Side-chain swaps in an antibody Fv against a cupin domain protein

The target is a cupin type-2 domain-containing protein from Paenibacillaceae: MEKRSLDEIREFAEDRFRKSVLFEGDGFASFVLHFMPGQALPAHRHPGAELEALVWEGSGVFTVDGKETEAFAGDAVRCGGEELFSFRNTGDGPCRLYVVLVKRSAPNGDHPG

The starting Fv, numbered sequentially along each chain, is: VH: QVQLVQSGAEVKKPGSSVKVSCKASGGSFSDDLLSWVRQAPGQGLEWMGWIIASYDLLNYAQKFQGRVIITADESSNTAYMELNSLKSEDTAVYYCAKEDDSLNDGRYYTPLNPFAIWGQGTMVTVSS VL: DIVLTQTPLSLPVSLGDQASISCRSSQSLLDYNGNNMLHWYLQKPGQSPKLLIYKASNRFSGVPDRFSGSGSGTDFTLKISRVEAEDLGVYFCSQTIEYSEITFGAGTKLELK

In silico complex, binder last:
């Protein structure tokens, strides 16, 4: 069993969003994304994977294939690997997302994205 | 200042693959957006994809989806671009290029910065 | 995709002339923070592109003050107040407002008459 507390993993920066890894395993990764106001996760895809994100702290806007959805603490979003996913902290305070990626098997290892 | 040094020119046959390396020196690239851009002889610039290695973020241009693989090895400070199923139309100079943190103006939000640092380019010739 | 249209495609000049290059975008390049995500590069023969102007109007480090950028939204201009021999080459505009599909203009060749 491995345990980490989100209260122990708090890492914001002034120049861009920051990622803190919680766990990595075969076909699986979980991490926390940290966004000061106005910071954003660039639009991208996760081919061969599924993504679930929980707004742990703060609020912002998810964009999935061009569709914007406002989300607040306690809201979760699921995104398929072929969907174009991004997030922006539109609020006045810090925002944290708890994210899990579940990857399907790939020949000779994983390919990011 | 960070410098990007790419692997040497390659001559390939149609149907094969090429893997171009881009090694950073004088600093790390792993937290920054690094792109691959190509230029066919006498043509303009064509973006292929970007990676932010430490964040496992990646995006490919739609034209290259399914043929291009962009990877990084953080321990060797090296990015790679592999292009599969080569055709004569893939004959081009391939560049790696990255953003530079000096373009940040102290605001919290940082959209995609432009490509401030470029590798020297790698000529890939696809011919039978 | 965001299409960037550069005019002219070829610009013959004499040394010391003022030069002006236009880049028009099919969509607004103004982000929600008020930045115009349009950039200018110069590629000299046999060389890699070099960044000249970022976010429409900011000169990159080491770029002479004879280069200036202006414009907002969809219409952008690069001006050279007094062309020098080292300024000859191909000028490209590029946009980074759309994270999933970075695009370039077709280029403007600045050349001697």
């Amino acid at each position: 069993m491995e345990k980490r507390s989100l209260d122990e993993i708090r890492e914001f920066a002034e120049d861009r969003f920051r990622k803190s890894v919680l766990f990595e395993g075969d076909g699986f990764a979980s991490f926390v994304l940290h966004f000061m106001p106005g910071q954003a996760l660039p639009a991208h895809r996760h081919p061969g994977a599924e993504l679930e994100a929980l707004v742990w702290e703060g609020s912002g806007v998810f964009t999935v294939d061009g569709k914007e959805t406002e989300a607040f603490a306690g809201d979760a979003v699921r995104c398929g690997g072929e969907e174009l996913f991004s997030f922006r902290n539109t609020g006045d305070g810090p925002c944290r997302l708890y994210v899990v990626l579940v990857k399907r098997s790939a020949p000779n290892g994983d390919h990011p994205g | 200042q960070v410098q990007l040094v790419q692997s040497g020119a390659e001559v390939k046959k149609p149907g094969s693959s090429v893997k171009v390396s881009c090694k950073a020196s004088g600093g790390s690239f792993s937290d920054d957006l690094l792109s691959w851009v190509r230029q066919a002889p006498g043509q303009g610039l064509e973006w292929m994809g970007w990676i932010i290695a430490s964040y496992d973020l990646l995006n490919y241009a739609q034209k290259f989806q399914g043929r291009v693989i962009i990877t990084a090895d953080e321990s060797s400070n090296t990015a790679y671009m592999e292009l599969n199923s080569l055709k004569s139309e893939d004959t081009a100079v391939y560049y790696c290029a990255k953003e530079d943190d000096s373009l940040n103006d102290g605001r919290y939000y940082t959209p995609l910065n432009p490509f401030a640092i470029w590798g020297q380019g790698t000529m890939v010739t696809v011919s039978s | 995709d965001i299409v960037l249209t550069q005019t002219p495609l070829s610009l013959p000049v004499s040394l010391g002339d003022q030069a002006s290059i236009s880049c028009r975008s099919s969509q607004s390049l103004l982000d929600y923070n008020g930045n115009n995500m349009l950039h200018w590069y110069l590629q000299k023969p046999g060389q890699s592109p070099k960044l000249l102007i970022y976010k429409a109007s900011n000169r990159f480090s080491g770029v002479p003050d004879r280069f200036s950028g202006s414009g907002s939204g969809t219409d952008f201009t690069l001006k050279i107040s007094r062309v020098e021999a080292e300024d000859l080459g191909v000028y490209f505009c590029s946009q980074t407002i759309e994270y999933s599909e970075i695009t370039f203009g077709a280029g403007t060749k600045l050349e001697l008459k």

All structures and binding changes described here are computational predictions, not experimental observations.

Taken on its own, light-chain N33R appears neutral for predicted binding, and the starting design remains the running best. Asn33 only grazes target Gly38, and arginine finds no steady partner.

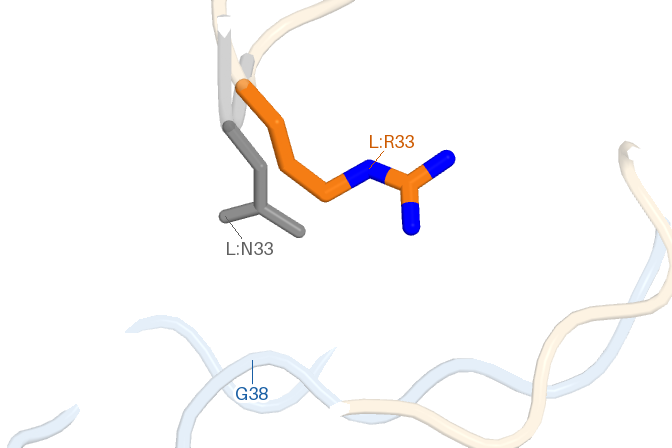
Light-chain N33R beside target Gly38, with the old side chain gray, the new one orange and the target blue. The close-ups each come from a single predicted structure, whose polar contacts are dashed; the text follows the consensus of the predictions, so the two can differ.

Heavy-chain D32N, Y55D and L58I with light-chain N33R are predicted to underperform the running best. No reliable pose emerges, so the cause is uncertain, but the swaps remove a charge paired with target Arg16 and a ring lying against target Phe17, Arg18 and Lys19.

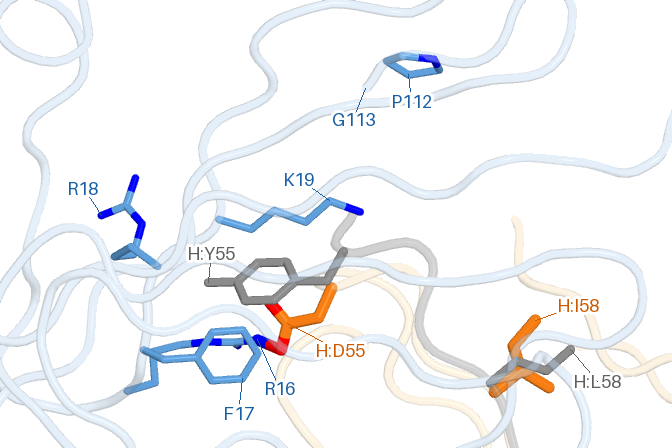
Heavy-chain Y55D and L58I, with target Arg16 to Lys19.

The variant combining heavy-chain Y55F, N104L and Y109F with light-chain Y99D should, by prediction, bind about as well as the running best, which stays. Phe55 retains the tyrosine's packing without its hydrogen bonds, Phe109 reaches target Arg16, Phe17 and Pro42, and Asp99 bonds to the backbone of target Ala43. Gains and losses may cancel.

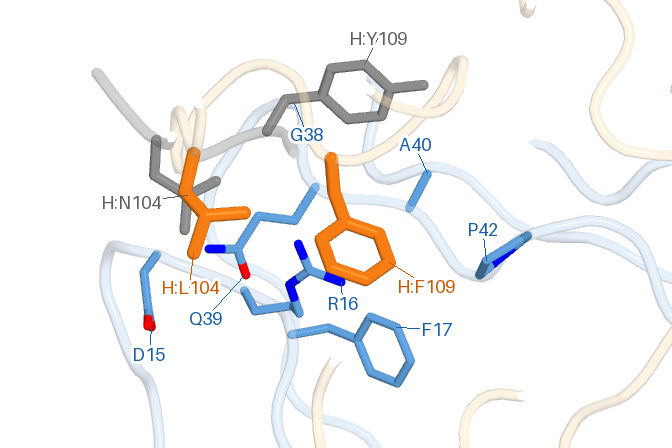
Heavy-chain Y109F and N104L, with target Asp15, Arg16, Phe17, Gln39 and Pro42.

For heavy-chain Y109F and P111F with light-chain Y32F and N33R, the model expects binding to rise sharply, and all four are carried forward. Where Pro111 had no steady contact, Phe111 rests against target Arg16 and Phe17, both natural partners for an aromatic ring. Phe109 only skims the surface.

On the light chain, Phe32 gives up the tyrosine's hydrogen bond to the target Gly38 backbone but adds packing on Ala40 and Thr90. Arg33 now bonds to that backbone, and light-chain Glu98 gains a salt bridge to target Arg88. The added packing plausibly helps, though no single swap can take the credit.

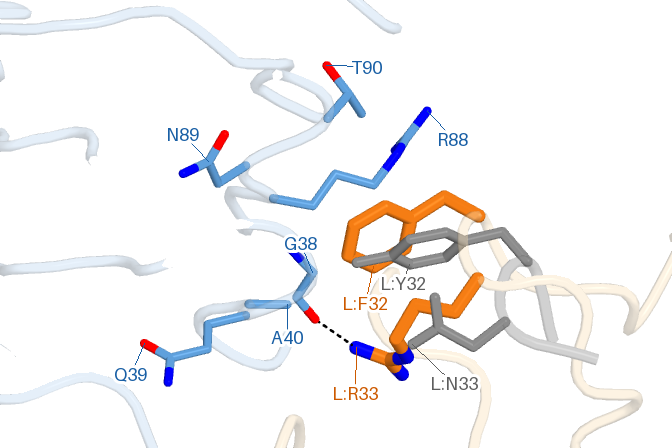
Light-chain Y32F and N33R, with target Gly38, Ala40, Arg88 and Thr90.

For predicted binding, heavy-chain N59H is beneficial, and it joins the running best. Asparagine bonded to the backbone of target Ala43 and touched His44. Histidine lies along target Ala43, His44 and Arg45 and bonds to the Arg45 backbone, suggesting that a compact polar ring suits this loop. Light-chain Arg33 meanwhile loses its hydrogen bond.

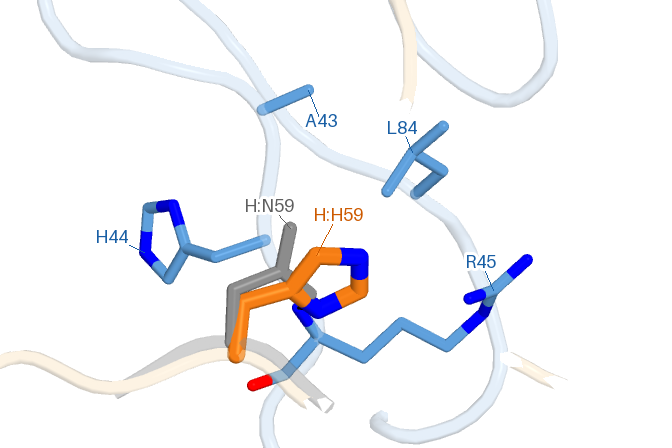
Heavy-chain N59H, with target Ala43, His44 and Arg45.

Taken alone, heavy-chain H59Y appears to disfavor predicted binding strongly. Tyrosine keeps target Ala43 and His44 and reaches Leu84, but loses both the packing and the hydrogen bond at Arg45. A ring alone seems insufficient, and histidine's size and nitrogen placement probably matter.

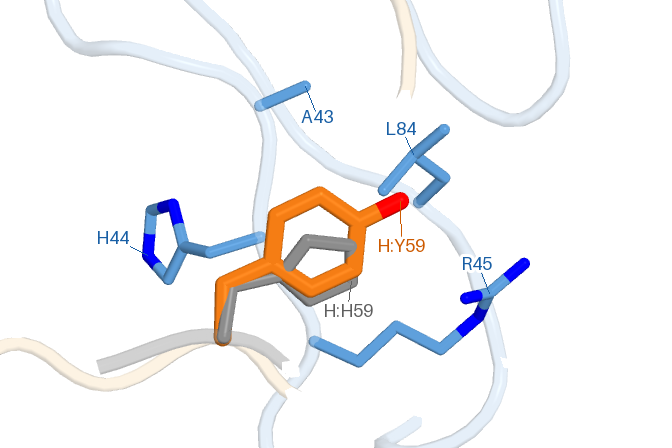
Heavy-chain H59Y, with target Ala43, His44, Arg45 and Leu84.

Set against the running best, heavy-chain L57G, L58I and F109Y with light-chain Y99F are predicted to fall far short. The complex cannot be modelled with confidence. Glycine removes the side chain that met target Phe17 and may loosen the binder's loop, but this is conjecture.

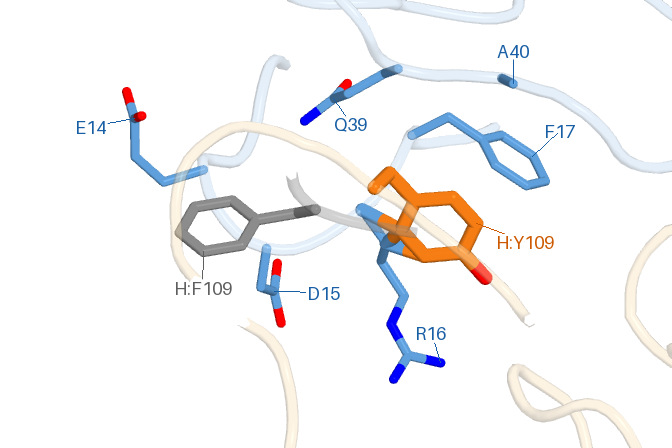
Heavy-chain F109Y, with target Glu14 to Phe17.

The heavy-chain Y55V variant is expected to bind much less tightly than the running best. Tyrosine hydrogen-bonded to target Arg18 and the Phe17 backbone. Valine still touches Phe17 and keeps the main-chain bond to target Lys19, but its short, nonpolar side chain replaces neither lost bond. The pose shifts and heavy-chain His59 loses its bond to target Arg45, suggesting that Tyr55 helps position the binder.

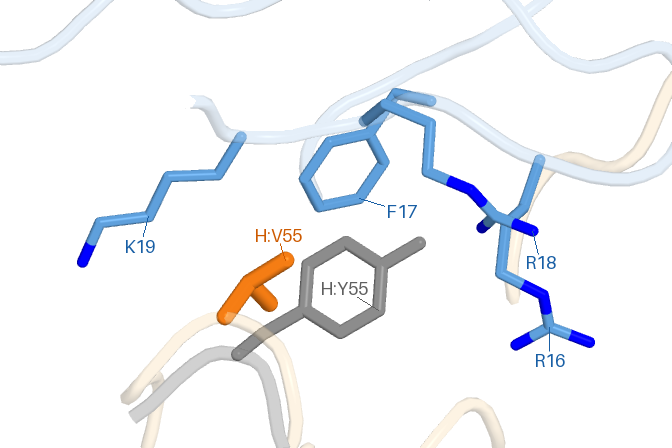
Heavy-chain Y55V, with target Phe17, Arg18 and Lys19.

For heavy-chain D31F, Y55H and F109Y with light-chain F32I, the model expects binding to fall steeply. The swaps alter rings that lay on target Phe17, on Glu14 and Asp15, and around Gly38, but without a dependable pose the contacts cannot explain the loss.

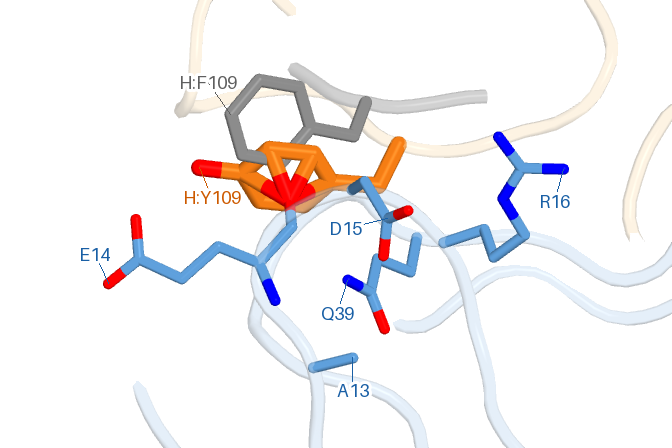
Heavy-chain F109Y, with target Ala13 to Arg16 and Gln39.

For modelled binding, the heavy-chain set Y55E, H59N, E99T and T110D is detrimental. Thr99 abandons the salt bridge to target Arg16, Glu55 lacks the tyrosine's bonds to target Phe17 and Arg18, and Asn59 undoes the earlier gain at Arg45. Asp110 finds no lasting contact to compensate.

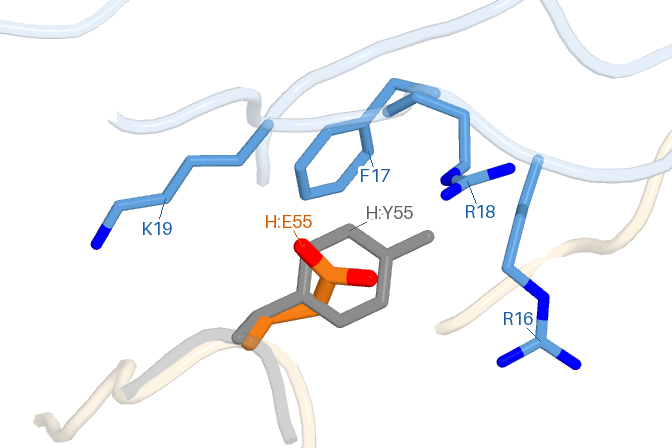
Heavy-chain Y55E, with target Arg16 to Lys19.

On its own, heavy-chain F109H appears to disfavor binding in the model. Phenylalanine lay against target Glu14 and Asp15, whereas histidine leans on Arg16 and makes a backbone-to-backbone bond with Asp15. Heavy-chain Asp101 also replaces Glu99 in a salt bridge to Arg16. The new polar contact apparently does not repay what is lost.

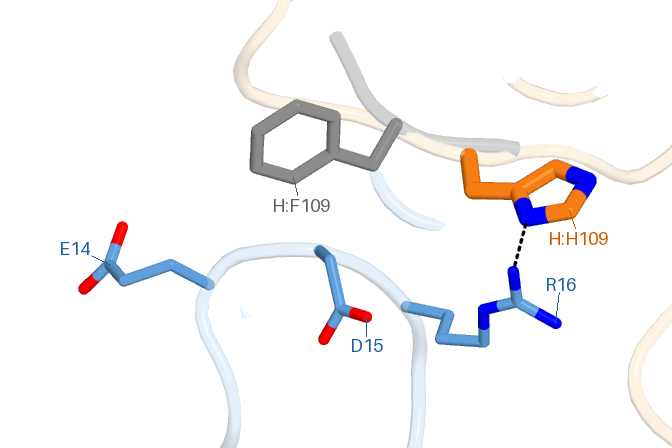
Heavy-chain F109H, with target Glu14, Asp15 and Arg16.

Heavy-chain D32W, E99Y, R107Y and F109N together are predicted to underperform the running best by a wide margin. Both salt bridges to target Arg16 disappear, although Tyr99 offers it a hydrogen bond. The pose shifts, Asn109 turns to target Gly38 through Ala40, and Trp32 and Tyr107 make no steady contact. Losing the acids around Arg16 is a likely contributor.

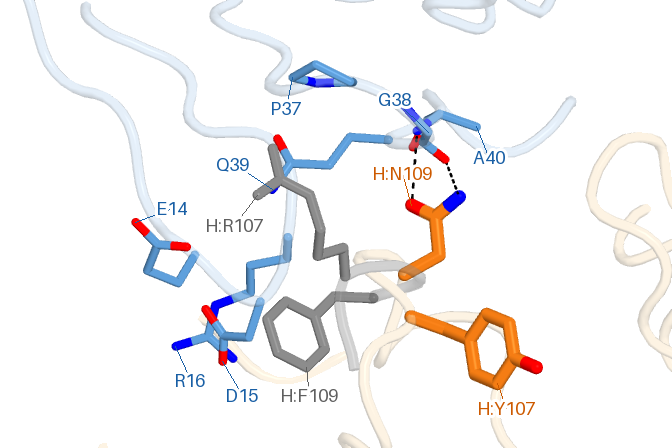
Heavy-chain F109N and R107Y, with target Glu14 to Arg16 and Pro37 to Ala40.

The variant pairing heavy-chain H59L with light-chain F32N, E98D and Y99R should, by prediction, bind far less tightly than the running best. In a shifted pose, Leu59 packs without a hydrogen bond, Asn32 merely brushes target Arg88, and Arg99 loses the contact with target Thr63. Asp98 keeps its charge but not the Arg88 salt bridge, perhaps because it is shorter than glutamate.

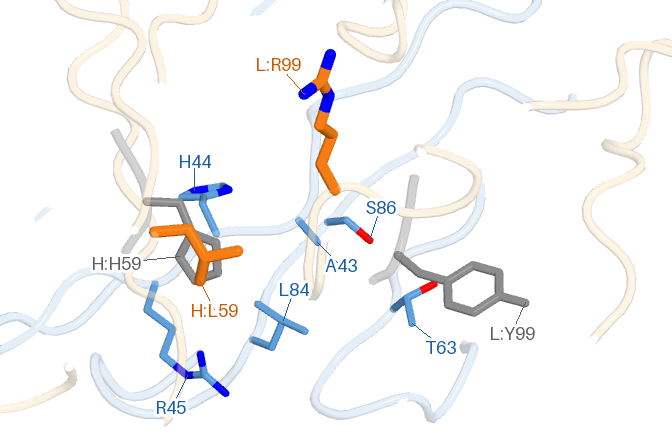
Heavy-chain H59L and light-chain Y99R, with target His44, Arg45, Thr63 and Leu84.

For heavy-chain R107W, the model expects binding to drop markedly. Tryptophan settles on target Pro37, which arginine hardly reached. Elsewhere, however, heavy-chain His59 loses its bond to target Arg45, heavy-chain Leu112 leaves Pro42, and light-chain Phe32 leaves Ala40. The local gain seems to come at the expense of the wider fit.

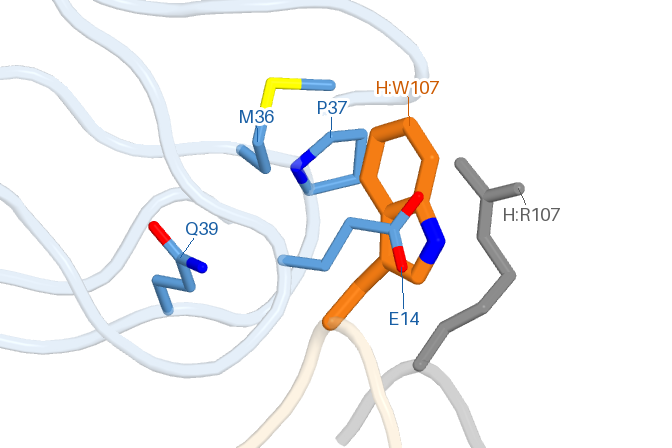
Heavy-chain R107W, with target Glu14, Met36, Pro37 and Gln39.

For computed binding, the heavy-chain set L58Y, D101N, F111L and L112I is strongly detrimental. Leu111 and Ile112 lose their predecessors' packing on target Arg16, Phe17 and Pro42, and the pose shifts. Tyr58 reaches His111 near the target's C-terminus and Asn101 bonds to target Arg16, but these contacts seem poor substitutes.

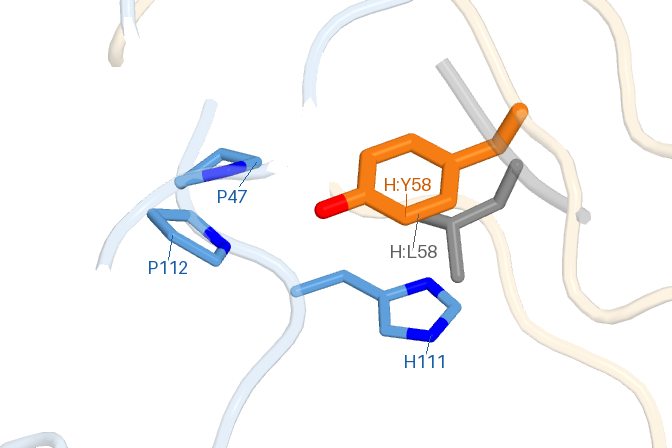
Heavy-chain L58Y, with target Pro47, His111 and Pro112.

The best design overall carries heavy-chain N59H, Y109F and P111F with light-chain Y32F and N33R, and is predicted to bind far better than the start: VH: QVQLVQSGAEVKKPGSSVKVSCKASGGSFSDDLLSWVRQAPGQGLEWMGWIIASYDLLHYAQKFQGRVIITADESSNTAYMELNSLKSEDTAVYYCAKEDDSLNDGRYFTFLNPFAIWGQGTMVTVSS VL: DIVLTQTPLSLPVSLGDQASISCRSSQSLLDFRGNNMLHWYLQKPGQSPKLLIYKASNRFSGVPDRFSGSGSGTDFTLKISRVEAEDLGVYFCSQTIEYSEITFGAGTKLELK

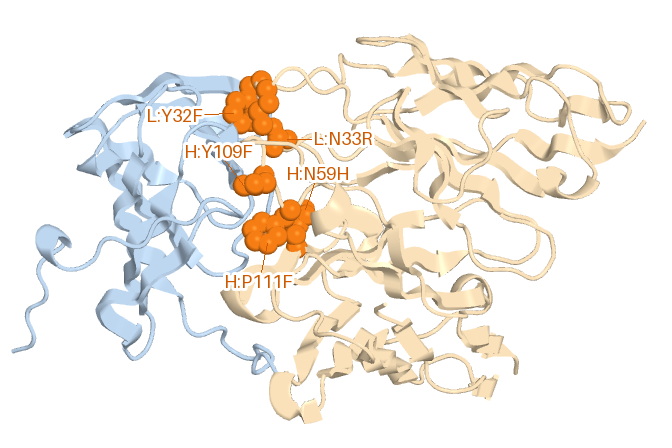
The final complex, with the target pale blue, the binder pale orange and the changed side chains as orange spheres.

The predictions favor a binder that surrounds target Arg16 and its neighbors with acids and rings. On the heavy chain, Asp32 and Glu99 supply the salt bridges, Phe111 covers Arg16 and Phe17, and Phe109 meets Glu14 and Asp15. Position 55 appears to want an aromatic ring, with tyrosine retained and phenylalanine tolerated in one combination. Further along the target, heavy-chain Leu112 rests on Pro42, and histidine is preferred over asparagine or tyrosine at heavy-chain 59, against Ala43 to Arg45. On the light chain, Phe32 covers the patch around target Gly38, while Glu98 and Glu101 pair with target Arg88 and Arg45, respectively.

The same predictions disfavor valine at heavy-chain 55, tryptophan at 107 and histidine at 109, each tried alone. Less certainly, since those swaps came in groups, they disfavor removing the salt-bridging acids or trimming the phenylalanines at heavy-chain 111 and light-chain 32.